The starting design is an antibody Fv, made of a heavy and a light variable domain, set against an HU domain-containing protein.

Target: MSDKKDLSIYIEAIKARFAMTDDENKATHKLSTKEVADAINELNPSCAASAQDVYDAMFEAGFVFRAPRGTSGLRFKWLLIEK

Starting design: VH: EVQLQQFGAELVKPGASVKISCKASGYDFSRGVIDWVKQSHGKSLEWIGDIAVSLELVVYNQKFKGKATLTVDKSSSTAYMELRSLTSEDTAIYYCARLKGHGLDHWGQGTSVTVSS VL: DIVMTQSPSSLSVSAGEKVTMSCKSSQSLYQSDLEMNFLAWYQQKPGQPPKLLISGASTRASGVPDRFTGSGSGTDFTLTISSVQAEDLAVYYCQNLYSNSFTFGAGTKLELK

Predicted complex (target, then binder):
């Protein structure tokens, strides 16, 4: 069973530029999982990372995924602070 | 027409740093990826790393971690590579190139860096 | 890192001859989800930057003459020039674009008699 993609080098790249936060008001970037996946797959097209692969890697790294306050839908974003 | 403009030569002393520029035109730089490649005289090409401009995410060849720093200036459509703690082993031509899907489809003319005492 | 091994290191041929050169990778470059080999070929003429010839192991880049053909899959790749022209004097490099470190081969130098 090897269904999990290793995105650790891209998580390291994200951590080099961004810190995590659980405070929506401190976040400088609020990114969808698709936006993160698009950046990884632009950087390495052979990666073919899915949204699920990226979600799992971001979650395991301790990044916070939240719905913006005041929204009526489930529009979850990763909360990041630019270093 | 896609162009990556580099300037031709830098003469630097050991221990110093140099910052090489790569000005892009002819495409949407903000959604692109710039790769950096080293070529020492009489030797093959070495991949240094790349930067995805949108989120400024960088991946380095492990050999060049701590030696090279890749950045961009989106407002001027310019990518930069800084080489630090220069030694004679850093004497080479340094290319920037655009990664598009399955290859480096456009290359700069290269910047020659010479490290001499 | 994936090691890219090119052979021969140099070739000397007459114009009009067929040339074949090899690139072997230490690991497969085939991505099954995309059904594609992440292997590129470049031509570098003296005093010039490299130029993309072939992407995806077999896809000719824009403006590249039909005499250039890329083939192979997995770990074994071939660049063929069906009828060498004088302007083909260059070093030819392969590059892995599969791993997270995009290594190059050492090159094959093509010389004309």
């Amino acid at each position: 069973m090897s269904d999990k993609k290793d995105l650790s080098i891209y998580i390291e790249a994200i951590k080099a530029r961004f810190a995590m936060t659980d405070d929506e008001n401190k976040a400088t970037h609020k990114l969808s999982t698709k936006e993160v996946a698009d950046a990884i797959n632009e950087l390495n097209p052979s990666c073919a990372a899915s949204a699920q692969d990226v979600y799992d890697a971001m979650f395991e790294a301790g990044f916070v995924f939240r719905a913006p306050r005041g929204t009526s839908g489930l529009r979850f974003k990763w909360l990041l602070i630019e270093k | 027409e896609v162009q990556l403009q580099q300037f031709g030569a830098e003469l630097v002393k050991p221990g110093a740093s140099v910052k090489i520029s790569c000005k892009a035109s002819g495409y949407d730089f903000s959604r692109g990826v710039i790769d950096w490649v080293k070529q020492s005289h009489g030797k093959s090409l070495e991949w240094i790393g790349d930067i995805a401009v949108s989120l400024e995410l960088v991946v380095y060849n492990q050999k060049f971690k701590g030696k090279a720093t890749l950045t961009v200036d989106k407002s001027s459509s310019t990518a930069y590579m800084e080489l630090r703690s220069l030694t004679s082993e850093d004497t080479a031509i340094y290319y920037c190139a655009r990664l598009k899907g399955h290859g480096l489809d456009h290359w700069g003319q290269g910047t020659s860096v010479t490290v001499s005492s | 890192d994936i090691v890219m091994t090119q052979s021969p290191s140099s070739l000397s041929v007459s114009a009009g001859e067929k040339v074949t050169m090899s690139c072997k990778s230490s690991q497969s470059l085939y991505q099954s989800d995309l059904e594609m080999n992440f292997l590129a070929w470049y031509q570098q003429k003296p005093g010039q930057p490299p130029k993309l010839l072939i992407s995806g192991a077999s896809t000719r880049a824009s403006g590249v003459p039909d005499r250039f053909t890329g083939s192979g899959s997995g770990t074994d790749f071939t660049l063929t020039i069906s009828s060498v022209q004088a302007e083909d004097l260059a070093v030819y490099y392969c590059q892995n674009l599969y791993s997270n470190s995009f290594t190059f081969g050492a090159g094959t130098k093509l010389e004309l008699k």

Numbering runs sequentially along each chain. Binder residues are marked heavy or light, and all others belong to the target. Structures and binding effects alike come from prediction, with nothing measured at the bench.

The heavy chain's CDR-H2 loop lies against helical residues I9, Y10, A13, I14, A39 and L43, and heavy E56 forms a salt bridge with R17. The light chain's CDR-L1 and CDR-L3 loops gather around N44, P45 and S46, making hydrogen bonds that involve backbone atoms. Each mutant is built from and compared with the reference, the best design so far.

Q: Light L97, in CDR-L3, hydrogen-bonds to S46 through its backbone. Is the interaction likely to be reinforced by L to P at light position 97?

A: No, it is likely undermined, and badly. The mutant finds no reliable placement on the target. Proline lacks an amide hydrogen and restricts the backbone, so it may distort the loop.

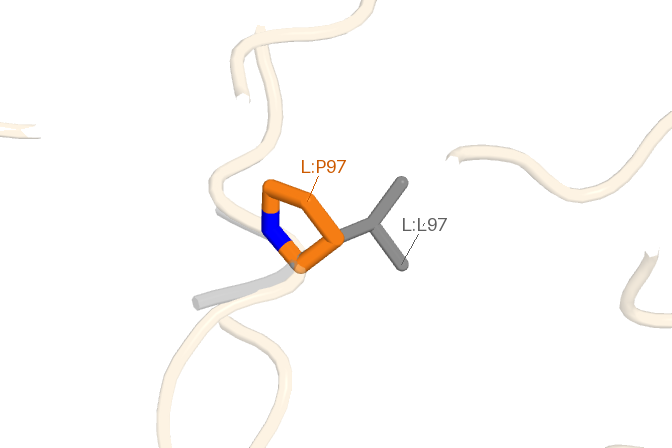
Light L to P at position 97, overlaid on the reference pose, with the old side chain gray, the new one orange and no target residue (otherwise blue) near enough to draw. Dashes in these pictures mark polar contacts in a single prediction; the text counts only contacts that most of the models share.

Q: Heavy V33, in CDR-H1, rests against E42 and L43, and light N100, in CDR-L3, against I9. Can I order V to H at heavy position 33 with N to F at light position 100 without worrying about losing binding?

A: No, predicted binding drops sharply. The complex is too uncertain to show contacts or tell which mutation is responsible.

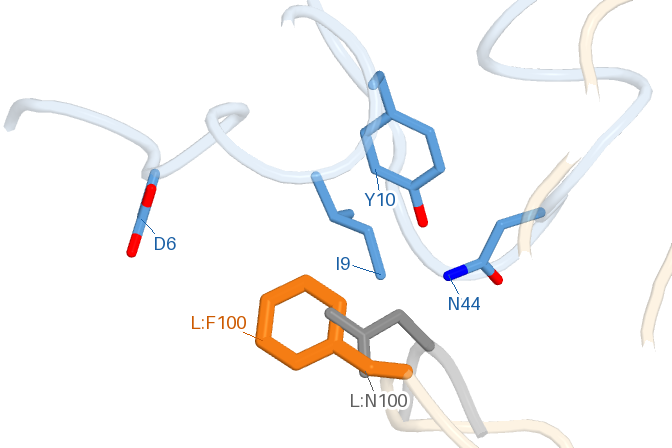
Light N to F at position 100, overlaid on the reference pose near D6, I9, Y10 and N44.

Q: Heavy L55, in CDR-H2, touches L31 and A39 and makes a backbone hydrogen bond to R17. Heavy L99, in CDR-H3, only grazes E42, L43 and P45. What's the verdict on L to K at both heavy positions?

A: Unfavourable, with far weaker predicted binding and no dependable pose. Lysine at heavy 55 may be unwelcome between nonpolar residues and the positive R17, though the pair cannot establish that.

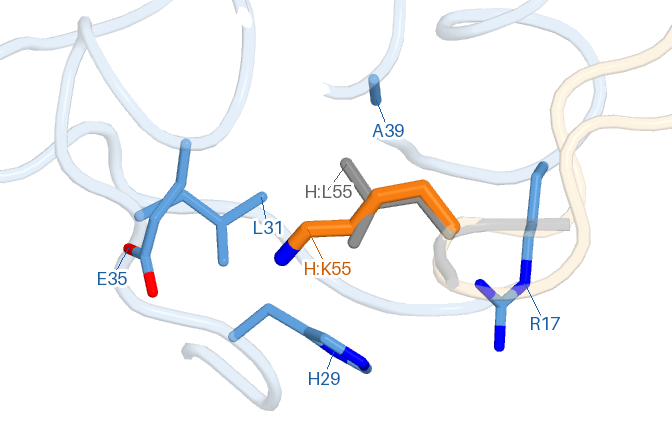
Heavy L to K at position 55, overlaid on the reference pose near R17, H29, L31, E35 and A39.

Q: Heavy L99 still skims the target around L43, and light N100 touches I9. With L to K at heavy position 99 and N to F at light position 100, does the mutant hold on as well as before?

A: Yes, and even better in the prediction, so it becomes the reference. Heavy K99 lies along L43 and hydrogen-bonds to its backbone, while light F100 meets K5, I9 and Y10. Light Y98 gains contact with K5, and light L97 loses its bond to S46. A long hydrogen-bond donor and a ring against nonpolar side chains both make sense, but the credit is shared. Their earlier partners may have caused those losses, or these two may need each other.

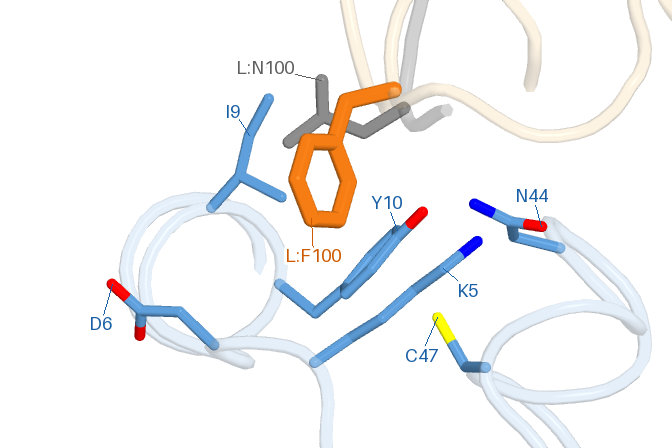
Light N to F at position 100, with K5, D6, I9, Y10, N44 and C47.

Q: Heavy V33 touches E42 and L43, and light F102, in CDR-L3, leans on N44. Following V to I at heavy position 33 and F to R at light position 102, how does the binder compare?

A: It is predicted to bind far worse than the reference. Heavy I33 keeps the same partners, and light R102 stays against N44 while adding a hydrogen bond to the L43 backbone. However, heavy K99 loses its packing with L43, and light Y98 lets go of K5. The larger side chains may crowd their neighbours.

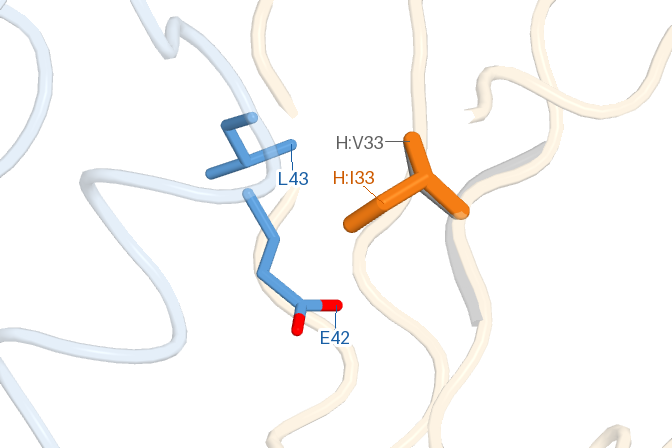
Heavy V to I at position 33, with E42 and L43.

Q: Heavy E56 forms the salt bridge with R17, and light L97 now just brushes N44 and S46. Is the interaction likely to be reinforced by E to D at heavy position 56 with L to P at light position 97?

A: No, it is likely much undermined, and no trustworthy pose emerges. The proline was damaging alone in the starting design, so this says little about the shorter acid.

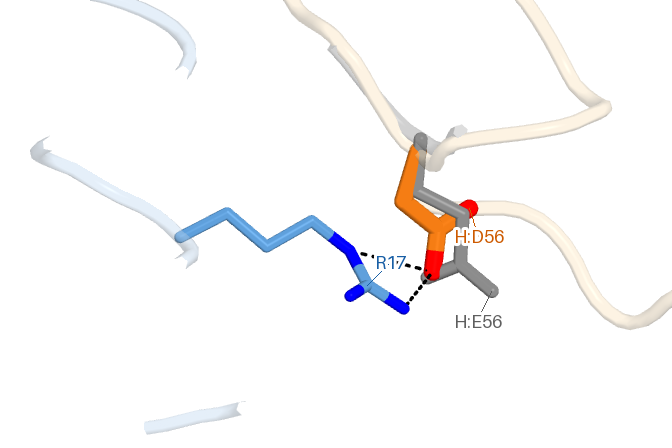
Heavy E to D at position 56, with R17.

Q: In CDR-H2, heavy D50 touches L43 and heavy L57 sits against A13 and I14. Can I safely order D to M at heavy position 50 with L to W at heavy position 57?

A: No, binding likely drops a long way. Heavy M50 still meets L43, while heavy W57 reaches I14, V36 and A39. Heavy V59 loses I9, and light Y98 and light S99 lose their hydrogen bonds to K5 and N44. The bulky ring may shift the whole binder, though methionine could contribute.

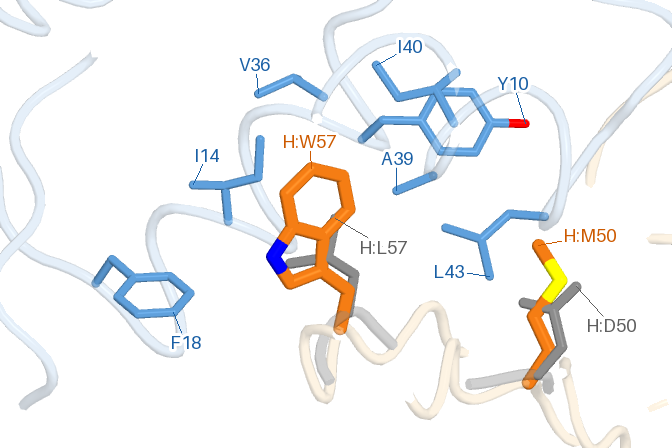
Heavy L to W at position 57 and D to M at position 50, with Y10, I14, F18, V36, A39, I40 and L43.

Q: Heavy A52, in CDR-H2, touches L43. What's the verdict on A to L at heavy position 52?

A: Favourable: predicted binding improves, and this mutant becomes the reference. Heavy L52 spans A39 and L43, probably filling nonpolar space that alanine leaves open. Heavy L55 and heavy L57 both gain F18. In exchange, heavy L55 gives up A39 and its bond to R17, and heavy D50 eases away from L43.

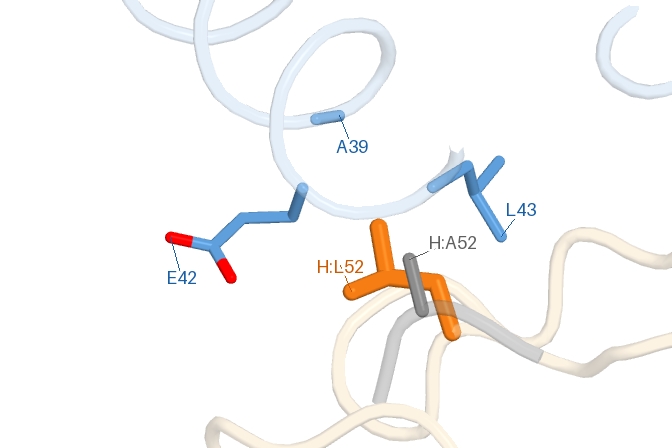
Heavy A to L at position 52, with A39, E42 and L43.

Q: Heavy L55 now nestles against the strand residues F18 and L31. With L to H at heavy position 55, does the mutant hold on as well as before?

A: No, it is predicted to hold on less well. Heavy H55 keeps L31 but loses F18, suggesting that a polar ring suits this greasy patch poorly. Light D33 gains a salt bridge with K5, but light S99 loses its bond to N44 and light F100 loses Y10.

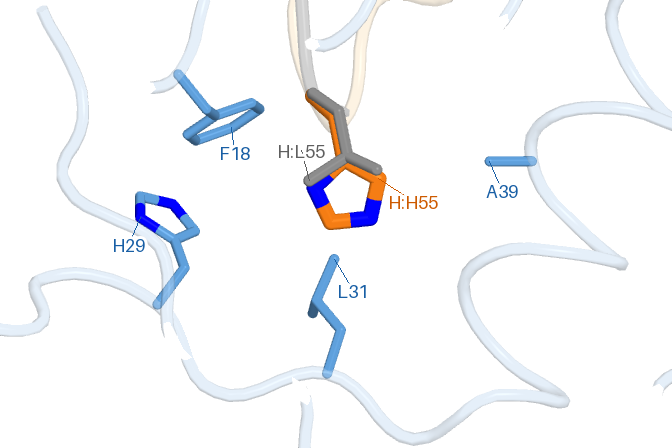
Heavy L to H at position 55, with F18, H29, L31 and A39.

Q: Heavy D50 grazes L43. Light Y98, in CDR-L3, lies against K5 and makes backbone hydrogen bonds to K5 and S46. Following D to L at heavy position 50 and Y to R at light position 98, how does the binder compare?

A: It is predicted to bind comparably, and the reference stays. Heavy L50 hardly reaches L43. Light R98 loses K5 but keeps the S46 bond, which needs no particular side chain. Heavy K99 loses L43, perhaps offset by new contacts such as heavy L57 with L43 and light F100 with N44.

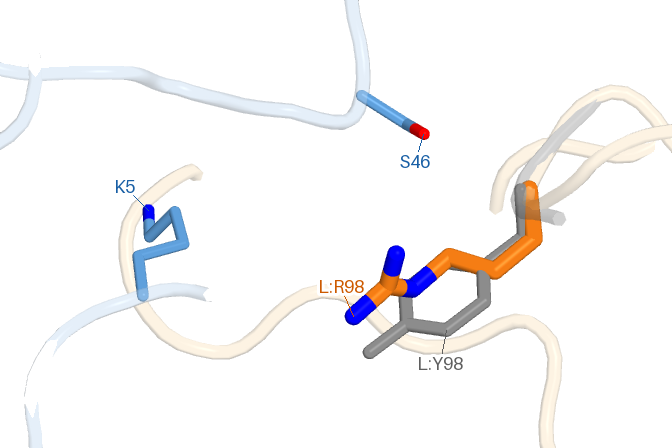
Light Y to R at position 98, with K5 and S46.

Q: Heavy L52 covers A39 and L43, and light F100 covers I9 and Y10. Is the interaction likely to be reinforced by L to I at heavy position 52 with F to W at light position 100?

A: No, it is likely undermined severely. Heavy I52 keeps its partners and adds E42, but light W100 retains only I9. Heavy L55 loses F18, and light S99 its bond to N44. Either the altered branching or the larger ring could upset a close fit.

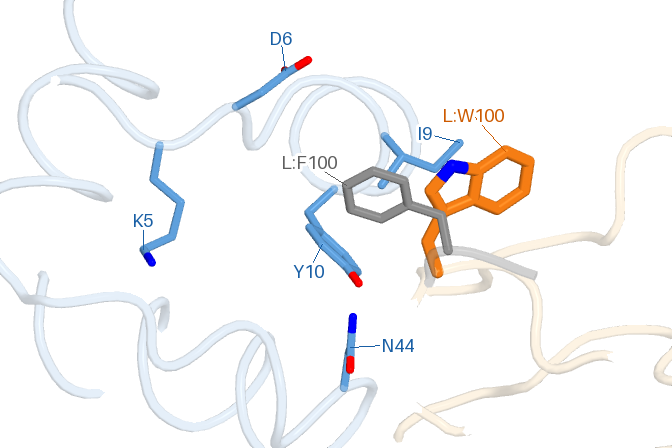
Light F to W at position 100, with K5, D6, I9, Y10 and N44.

Q: In CDR-L1, light Q31 touches S46 and hydrogen-bonds to its backbone, while light F38 rests on P45 and S46. Can I order Q to N at light position 31 with F to M at light position 38 and keep binding?

A: No, binding likely drops. Light N31 keeps the hydrogen bond but loses the packing, and light M38 touches only S46. Aromatic rings stack well on proline, so losing P45 may matter, as may asparagine's shorter reach.

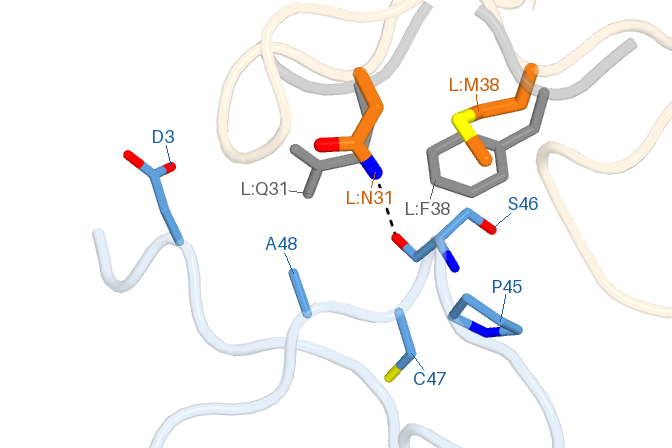
Light Q to N at position 31 and F to M at position 38, with D3, P45, S46, C47 and A48.

Q: Heavy D50 skims L43, and light L34, in CDR-L1, touches the loop residue A48. What's the verdict on D to V at heavy position 50 with L to I at light position 34?

A: Neutral. Predicted binding is about the same, and the reference stays. Heavy V50 settles against L43, while light I34 only brushes P45 and A48. Small gains and losses may cancel.

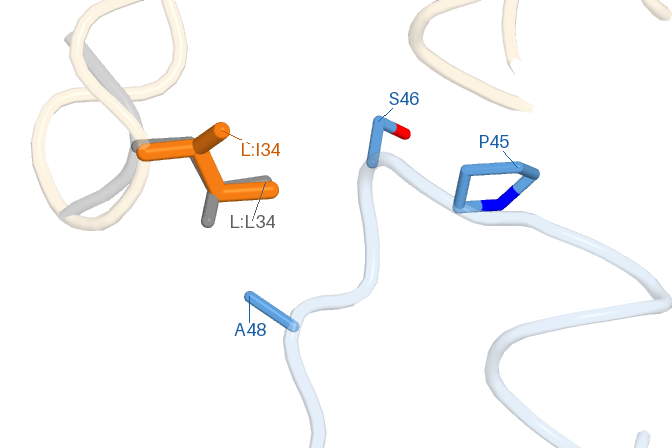
Light L to I at position 34, with P45, S46 and A48.

Q: Heavy L52 sits against A39 and L43, and light F102 against N44. With L to Y at heavy position 52 and F to Y at light position 102, does the mutant hold on as well as before?

A: No, its predicted hold is far weaker, with no convincing pose. Tyrosine may be too large at heavy 52, but the added hydroxyl at light 102 cannot be cleared of blame.

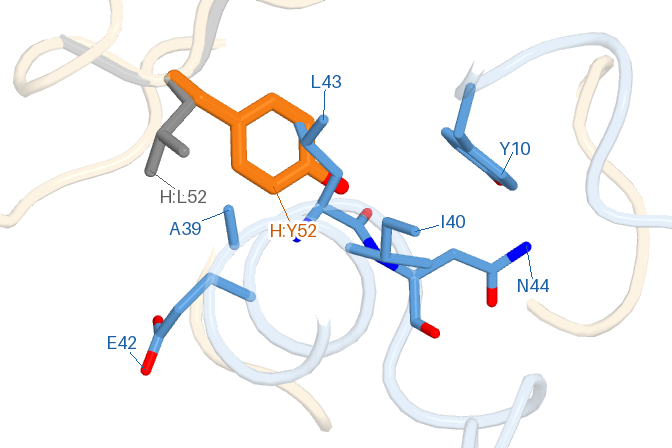
Heavy L to Y at position 52, overlaid on the reference pose near Y10, A39, I40, E42, L43 and N44.

Q: Light Y98 engages K5 and S46, and light F102 touches N44. Following Y to F at light position 98 and F to V at light position 102, how does the binder compare?

A: It is predicted to bind worse than the reference. Light F98 keeps only the S46 bond, and light V102 makes no lasting contact. Since K5 was lost earlier without a net cost, the shortened side chain at light 102 is the likelier cause.

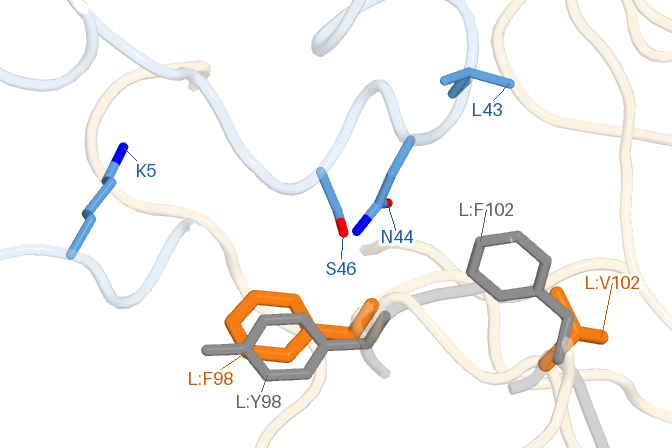
Light Y to F at position 98 and F to V at position 102, with K5, L43, N44 and S46.

Q: Heavy L55 touches F18 and L31. Is the interaction likely to be reinforced by L to V at heavy position 55?

A: No, it is likely undermined. Heavy V55 merely grazes R17 and F18, and heavy L57 trades F18 for L43. Together with the histidine result, this suggests that the site needs reach as well as nonpolar character.

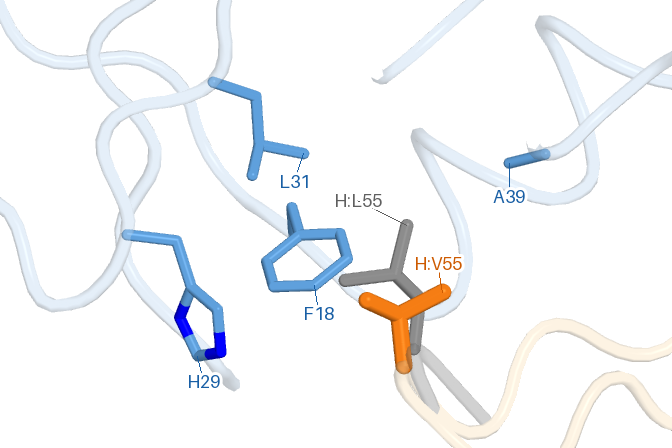
Heavy L to V at position 55, with F18, H29, L31 and A39.

Q: Heavy V33 touches E42 and L43, and heavy K99 lies along L43 and bonds to its backbone. Can I order V to N at heavy position 33 with K to W at heavy position 99 without losing binding?

A: No, binding likely falls steeply. Heavy N33 scarcely reaches its partners, and heavy W99 instead bonds to the E42 backbone and meets P45. Both mutations loosen their hold on L43, which may explain the loss even though heavy L57 and heavy V59 move onto it.

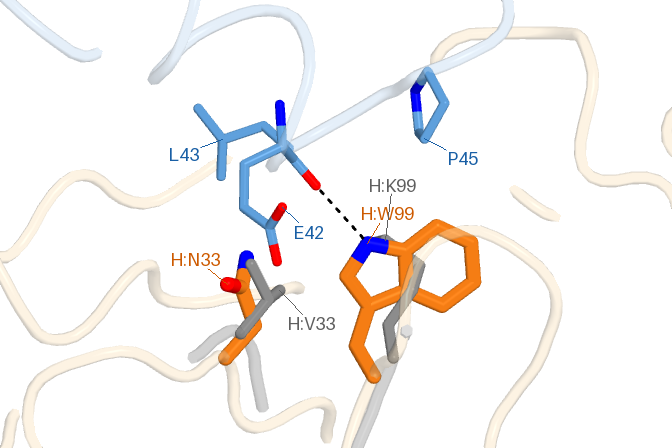
Heavy K to W at position 99 and V to N at position 33, with E42, L43 and P45.

The best design overall carries A to L at heavy position 52, L to K at heavy position 99 and N to F at light position 100. It has a confidently modelled interface and is predicted to bind far better than the start.

Final design: VH: EVQLQQFGAELVKPGASVKISCKASGYDFSRGVIDWVKQSHGKSLEWIGDILVSLELVVYNQKFKGKATLTVDKSSSTAYMELRSLTSEDTAIYYCARKKGHGLDHWGQGTSVTVSS VL: DIVMTQSPSSLSVSAGEKVTMSCKSSQSLYQSDLEMNFLAWYQQKPGQPPKLLISGASTRASGVPDRFTGSGSGTDFTLTISSVQAEDLAVYYCQNLYSFSFTFGAGTKLELK

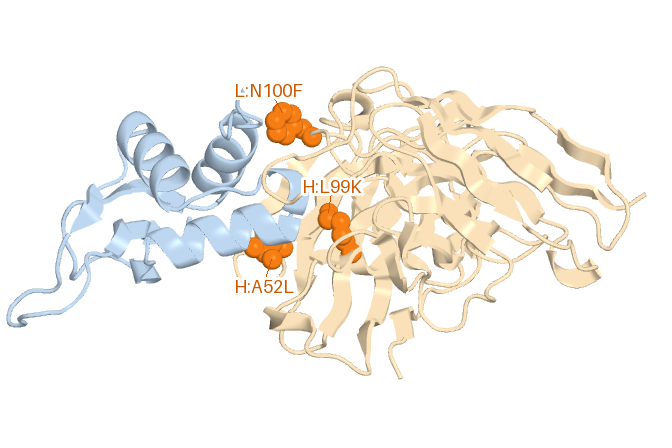
The final complex, with the target pale blue, the binder pale orange and the side chains that differ from the start as orange spheres.

For this target, the predictions favor well-fitted nonpolar side chains, most clearly leucine at heavy 52 against A39 and L43 and leucine at heavy 55 against F18 and L31. They also favor the pairing of lysine at heavy 99, bonding to the L43 backbone, with phenylalanine at light 100 over I9 and Y10.

Evidence from paired mutations suggests keeping a compact valine at heavy 33, leucine at heavy 57, glutamine at light 31, and phenylalanine at light 38 and 102 against N44 to S46. The salt bridge from heavy E56 to R17 persists, though its value is never isolated. Heavy 50, light 34 and light 98 appear more tolerant.

The predictions argue against proline at light 97 and against polar or shorter residues at heavy 55. Less certainly, they discourage oversized rings at heavy 52, 57 and 99 and light 100, where a new contact can come at the expense of the surrounding fit.